# Fitting a helical minibinder to the loops of FhaA

A site made of loops poses an awkward chemical problem. Its charged side chains and exposed backbone are already well served by water, so a binder has to compensate for the water it displaces while matching an irregular shape. The target here, the FHA domain-containing protein FhaA from Streptomyces, presented such a site, built largely from arginine and small polar residues.

Target sequence: MPSAPPPGRPGGYGYPQPAGGQQPPAAPAPGGRTRHWIEINGTRHQISHATLVLGRSTEADVRIDDPGVSRRHCEIRTGTPSTIQDLGSTNGIVVDGQHTTRATLRDGSRIVVGSTTVIYRQAEG

The starting design was a 67-residue minibinder that faced these loops with two helices.

Starting sequence: QSLEEIYEEMSEILFAMEDVLDELRREARRKGLGKRERAAAERRVRDIQAIARGHSRAMTEVAKLMQ

All structures and outcomes described here were computed, and none came from a measurement. A script chose the mutations, and each variant was made from and compared with the baseline, meaning the best design up to that point.

## Glu18 to Gln

Changing binder Glu18 to Gln reduced predicted binding. From the first helix, the glutamate had formed a salt bridge with target Arg56, rested against target Ser70 and Arg71, and hydrogen-bonded to the Arg71 backbone. The variant could not be placed reliably on the target. Glutamine has nearly the same shape but no charge, which suggested that the carboxylate mattered.

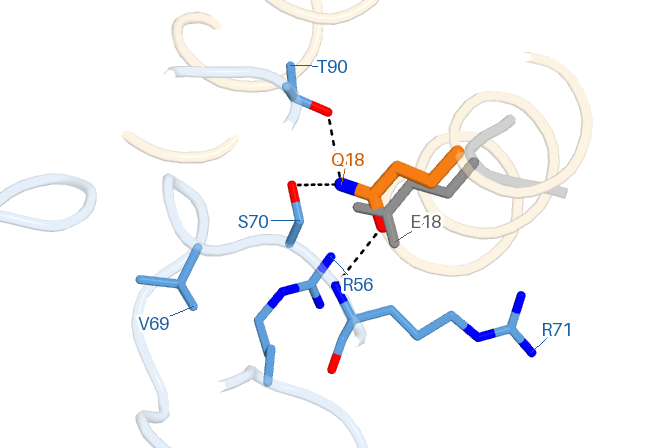
Binder Glu18 to Gln, with the old side chain in gray, the new one in orange, and target residues including Arg56, Ser70 and Arg71 in blue. Here and below, any dashes link polar atoms that lie close in one sampled model; only those that persist from model to model count as bonds in the text.

## Arg53 to His

With Arg53 changed to His, the design was a poorer predicted binder. This arginine, on the binder's second helix, had lain against target Thr90 and hydrogen-bonded to its backbone. The shorter, stiffer histidine may have been unable to reach along the loop, but there was no dependable model of the complex to confirm this.

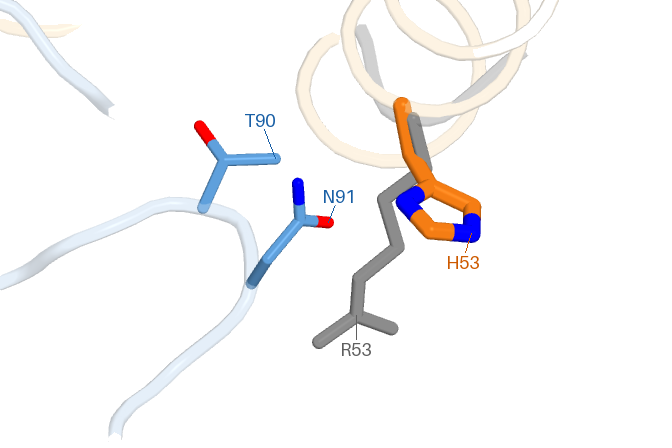
Binder Arg53 to His, beside target Thr90 and Asn91.

## Phe15 to Asn

Mutating binder Phe15 to Asn greatly improved predicted binding. The phenyl ring had pressed against target Arg56, Ser57 and Arg71. Asparagine kept the contact with Arg71, hydrogen-bonded to Arg56, and used its own backbone to hydrogen-bond to Arg71.

Elsewhere, hydrogen bonds were lost from binder Ser11 to target Arg56 and from binder Ser56 to the backbone of target Pro67. A compact amide apparently suited the space by the arginines well enough to outweigh these losses. This variant became the baseline.

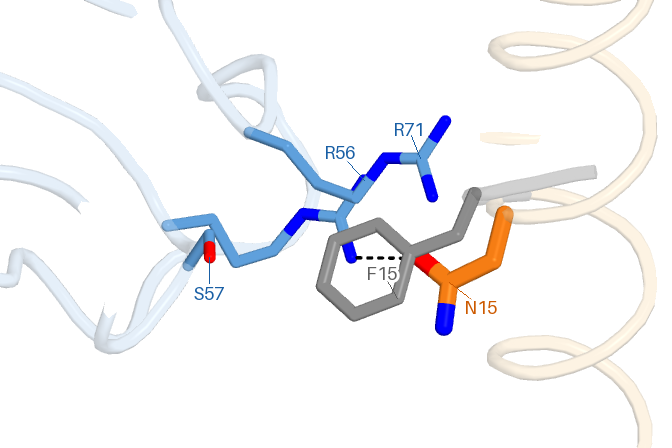
Binder Phe15 to Asn, with target Arg56, Ser57 and Arg71.

## Tyr7 to Phe and Arg53 to Glu

Together, Tyr7 to Phe and Arg53 to Glu were predicted to be deleterious. Binder Phe7 sat against target Pro67, which the tyrosine had only grazed. Binder Glu53 still touched target Thr90 but lacked the arginine's hydrogen bond, and binder Gln49 lost its bond to the backbone of target Ser89. A looser hold on that loop may have outweighed the added packing, though neither mutation was tested alone.

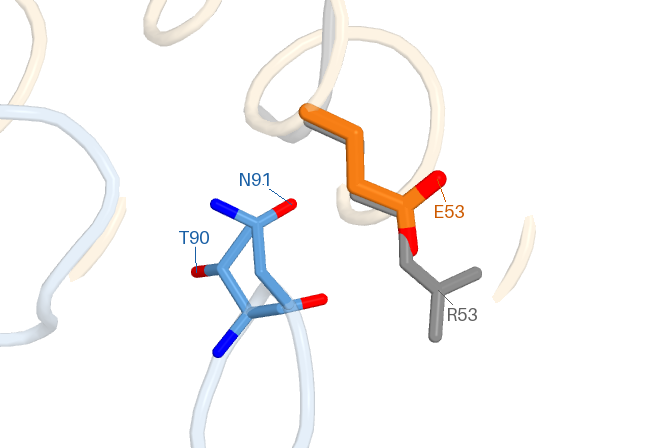
Binder Arg53 to Glu, near target Thr90 and Asn91.

## Ser11 to Leu and Arg25 to Gln

The variant combining Ser11 to Leu with Arg25 to Gln was more likely to bind, by the model. Binder Leu11 packed against target Arg56, which serine had scarcely reached. An arginine's hydrocarbon stem and flat face can both accept a nonpolar neighbor.

Binder Gln25 kept the hydrogen bond to the backbone of target Gly88, with less packing there, while binder Asp22 regained a salt bridge to target Arg71 seen in the starting design. The benefit could not be divided between the mutations, and both entered the baseline.

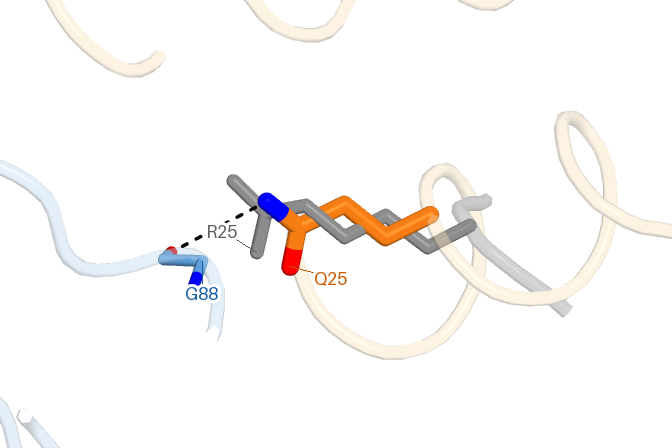
Binder Arg25 to Gln, next to target Gly88.

## Asp19 to Gln and Arg53 to Tyr

Predicted binding was sharply reduced when Asp19 to Gln was paired with Arg53 to Tyr. Binder Asp19 had formed a salt bridge with target Arg71, and binder Arg53 had contacted target Thr90 and Asn91. No trustworthy complex emerged. The lost negative charge, the bulky ring in place of a flexible chain, or both could have been responsible.

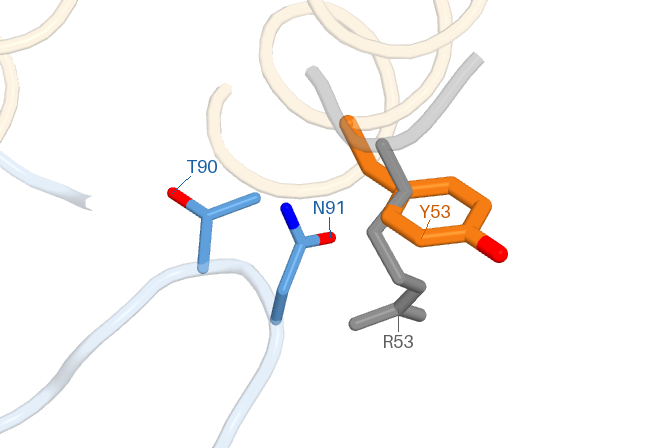
Binder Arg53 to Tyr, with target Thr90 and Asn91.

## Leu11 to Tyr

Changing Leu11 to Tyr gave a poorer predicted binder. The tyrosine preserved leucine's packing against target Arg56 and added a hydrogen bond to target Asp65, while binder Tyr7 picked up a contact with target Pro10. These contacts did not explain the result, a reminder that added interactions need not improve a prediction. Leu11 stayed.

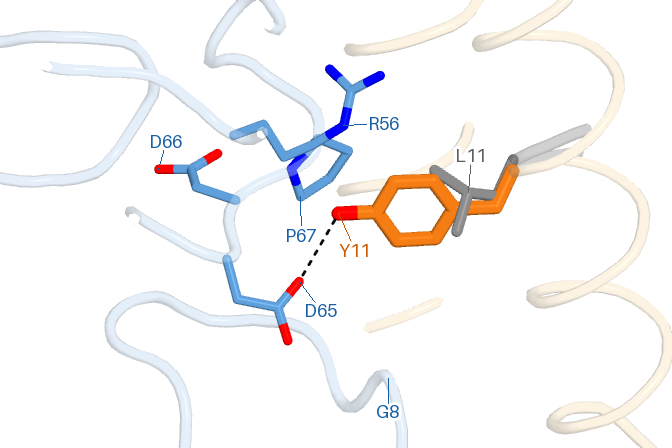
Binder Leu11 to Tyr, with the old binder laid onto the new pose, near target Arg56, Asp65 and Pro67.

## Met59 to Arg

Mutating Met59 to Arg made the design far less likely to bind, by the model. The binder's methionine had rested on target Pro67, a nonpolar patch in a mostly polar site, and the variant had no well-defined placement. A charged group was probably a poor partner for the proline ring, especially on a surface already bearing arginines.

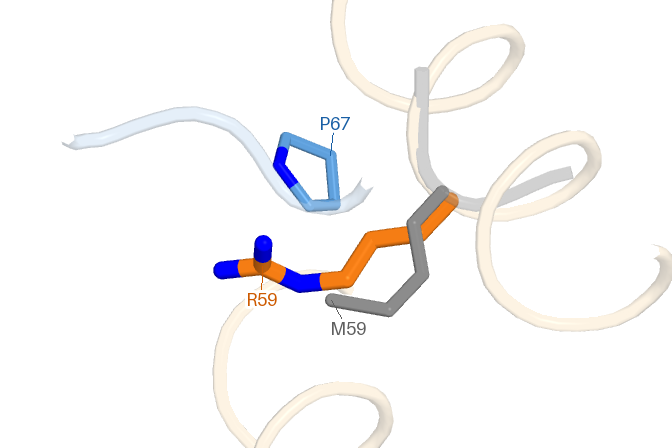
Binder Met59 to Arg, with the variant laid onto the earlier design's pose beside target Pro67.

## Leu14 to Phe

The mutation of binder Leu14 to Phe was predicted to be deleterious. The ring retained contact with target Arg56 and also reached target Thr90, and binder Ser56 recovered its hydrogen bond to the backbone of target Pro67. Nothing in these changes accounted for the decline, and the baseline kept leucine.

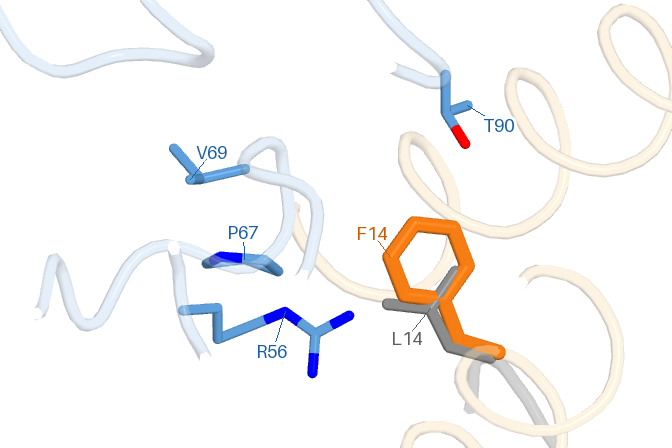
Binder Leu14 to Phe, among target Arg56, Pro67, Val69 and Thr90.

## Leu11 to Ala and Glu18 to Asp

Combining Leu11 to Ala with Glu18 to Asp greatly reduced predicted binding. In the baseline, binder Leu11 lay against target Arg56, and binder Glu18 by now formed salt bridges with both Arg56 and Arg71 of the target. The model found no convincing arrangement for the variant. Both mutations shortened side chains that met Arg56, so lost reach was a plausible cause at either position.

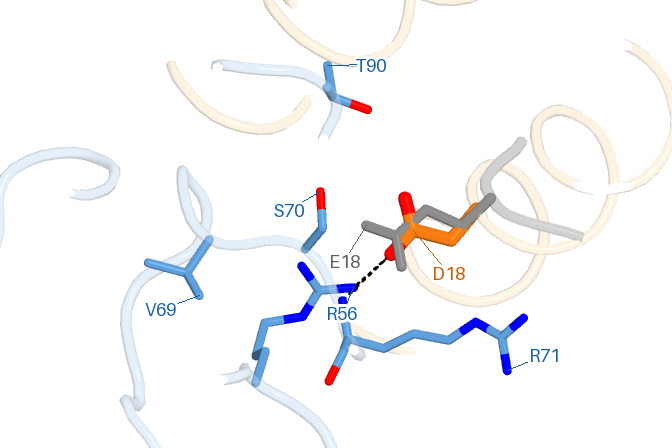
Binder Glu18 to Asp, with target residues including Arg56, Ser70 and Arg71.

## Gln49 to Leu

A much poorer predicted binder resulted from changing Gln49 to Leu. The binder's glutamine had hydrogen-bonded to the backbone of target Ser89, which a leucine side chain cannot do. The variant's position on the target was uncertain, but leucine may have left that polar backbone without a partner.

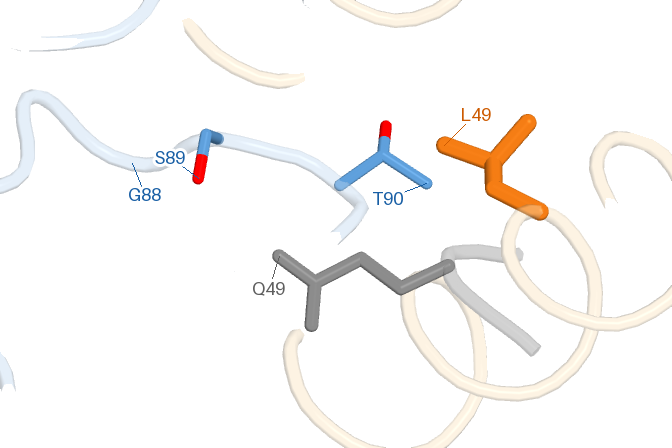
Binder Gln49 to Leu, with the variant laid onto the earlier design's pose by target Gly88, Ser89 and Thr90.

## Glu18 to Asp and Leu21 to Ala

The pairing of Glu18 to Asp with Leu21 to Ala was predicted to be strongly deleterious. Binder Asp18 kept the salt bridge to target Arg56 but lost glutamate's contacts with target Ser70 and Arg71. Binder Ala21 gave up leucine's faint contact with target Thr90.

Binder Ser56 also lost a hydrogen bond to target Asn91, and new packing on target Pro67 and Thr90 did not compensate. Aspartate, a methylene shorter, seemed unable to span both arginines, although Ala21 may have shared the blame.

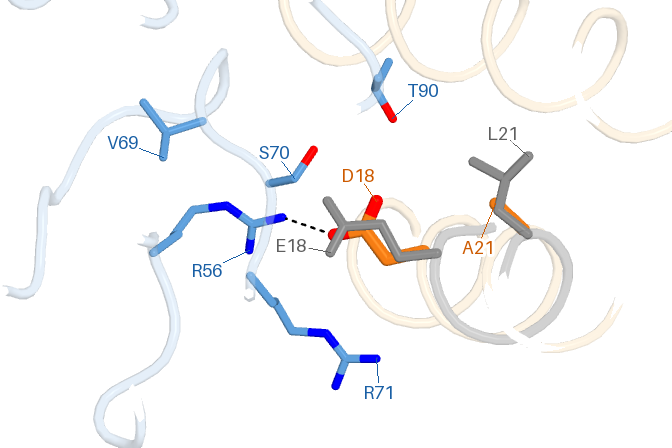
Binder Glu18 to Asp and Leu21 to Ala, with target Arg56, Ser70, Arg71 and Thr90.

## Glu18 to Gln on the updated baseline

Tried on this baseline, Glu18 to Gln reduced predicted binding by a large margin. Again, no reliable complex was obtained. The penalty exceeded that in the starting design, perhaps because the binder's glutamate now paired its charge with target Arg71 as well as Arg56. The cost of a mutation can depend on the sequence around it.

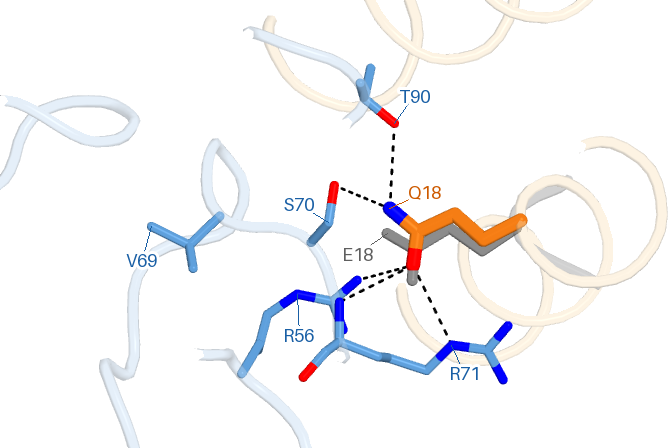
Binder Glu18 to Gln, near target Arg56, Val69, Ser70 and Arg71.

## Asn15 to Trp

With Asn15 mutated to Trp, the design was much less likely to bind, by the model. The binder's asparagine had hydrogen-bonded with target Arg56 and Arg71, whereas the variant had no clear binding geometry. Taken with the earlier phenylalanine, this suggested that large aromatic groups suited the position less well than a small polar one.

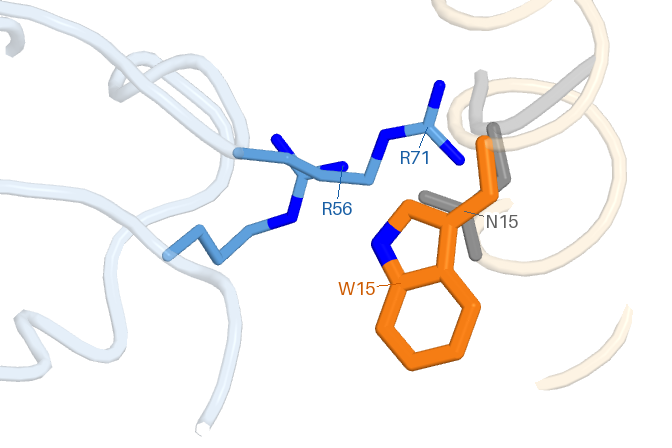
Binder Asn15 to Trp, with the variant laid onto the earlier design's pose beside target Arg56 and Arg71.

## Asp19 to Leu and Ala52 to Ser

Asp19 to Leu, made alongside Ala52 to Ser, yielded a far poorer predicted binder. Binder Leu19 only brushed target Arg71, where aspartate had formed a salt bridge. Binder Ser52, like alanine, hardly touched target Thr90.

Binder Leu14 and Ser56 gained packing on target Pro67, but binder Gln49, Arg53 and Ser56 lost interactions with target Ser89, Thr90 and Asn91, respectively. Both variants lacking Asp19 fared badly, hinting that its charge mattered, but each carried a second mutation.

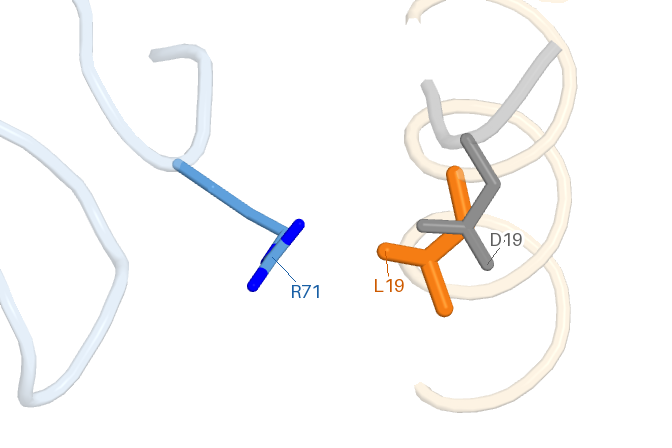
Binder Asp19 to Leu, next to target Arg71.

## Glu18 to Tyr

Changing binder Glu18 to Tyr was predicted to be highly deleterious. A neutral ring could not reproduce the salt bridges to target Arg56 and Arg71, and the model did not settle on a credible complex. Along with the glutamine and aspartate variants, this pointed to a need for both negative charge and suitable length.

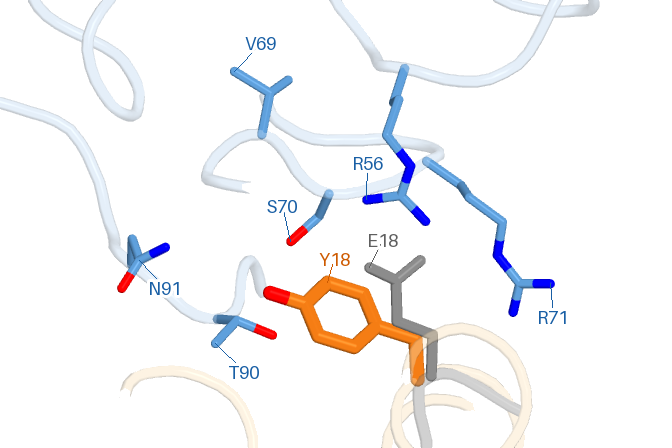
Binder Glu18 to Tyr, with the variant laid onto the earlier design's pose among target residues including Arg56, Ser70 and Arg71.

## Ala52 to Gly

Predicted binding was improved by mutating binder Ala52 to Gly. Both residues made only glancing contact with target Thr90. Elsewhere, binder Leu14 gained packing on target Pro67, and binder Arg53 lost its hydrogen bond to the Thr90 backbone. Removing the methyl group may have let the helices settle differently, but the contacts offered no clear explanation. The mutation was carried forward.

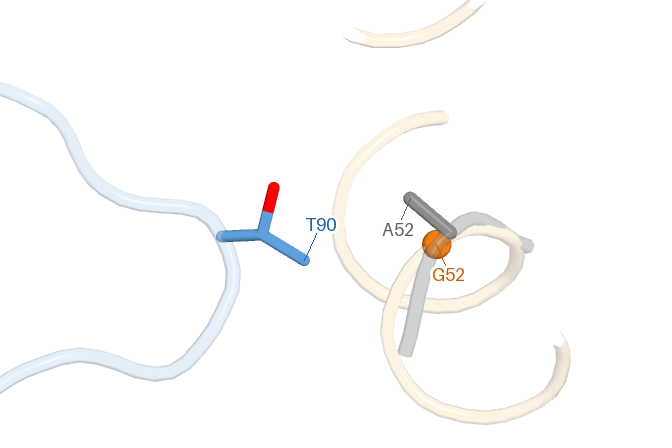
Binder Ala52 to Gly, beside target Thr90.

## The resulting design

The best design overall carried Ser11 to Leu, Phe15 to Asn, Arg25 to Gln and Ala52 to Gly. It was a far better predicted binder than the starting design, and its interface was modelled with confidence.

Final sequence: QSLEEIYEEMLEILNAMEDVLDELQREARRKGLGKRERAAAERRVRDIQAIGRGHSRAMTEVAKLMQ

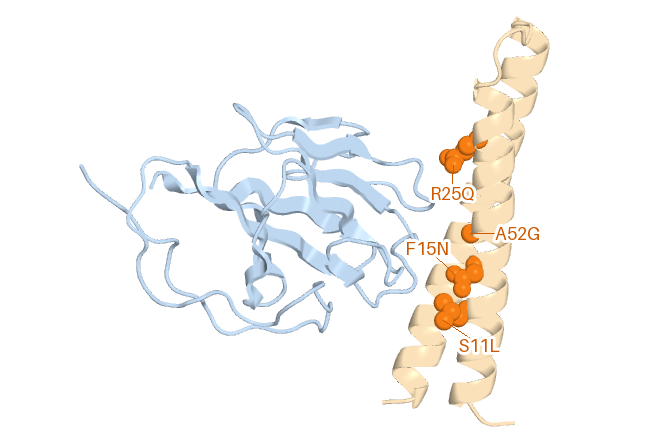
The whole final complex, with the target in pale blue, the binder in pale orange, and side chains that differ from the start as orange spheres.

## What this target wants from a binder

The predictions favored an acidic first helix facing target Arg56 and Arg71. Binder Glu18 was central, reaching both arginines and the Arg71 backbone, while binder Asp19 and Asp22 also paired with Arg71. Around these charges, the preferred binder had a small hydrogen-bonding residue, Asn15, and aliphatic side chains, Leu11 and Leu14, against target Arg56.

Along the target loop from Gly88 to Asn91, the favored partners were mostly polar. Binder Gln25 and Gln49 bonded to its backbone, binder Ser56 bonded to target Asn91, and binder Arg53 lay along target Thr90 and Asn91. Glycine was preferred to alanine at binder position 52. Target Pro67 took nonpolar cover from binder Leu14 and Met59.

In the binder, the predictions argued against neutralizing Glu18, placing aromatic rings at positions 11, 14 or 15, making Gln49 nonpolar, or putting a positive charge at position 59. Shortening Glu18 and replacing Asp19 or Arg53 also looked unfavorable, although most of that evidence came from paired mutations.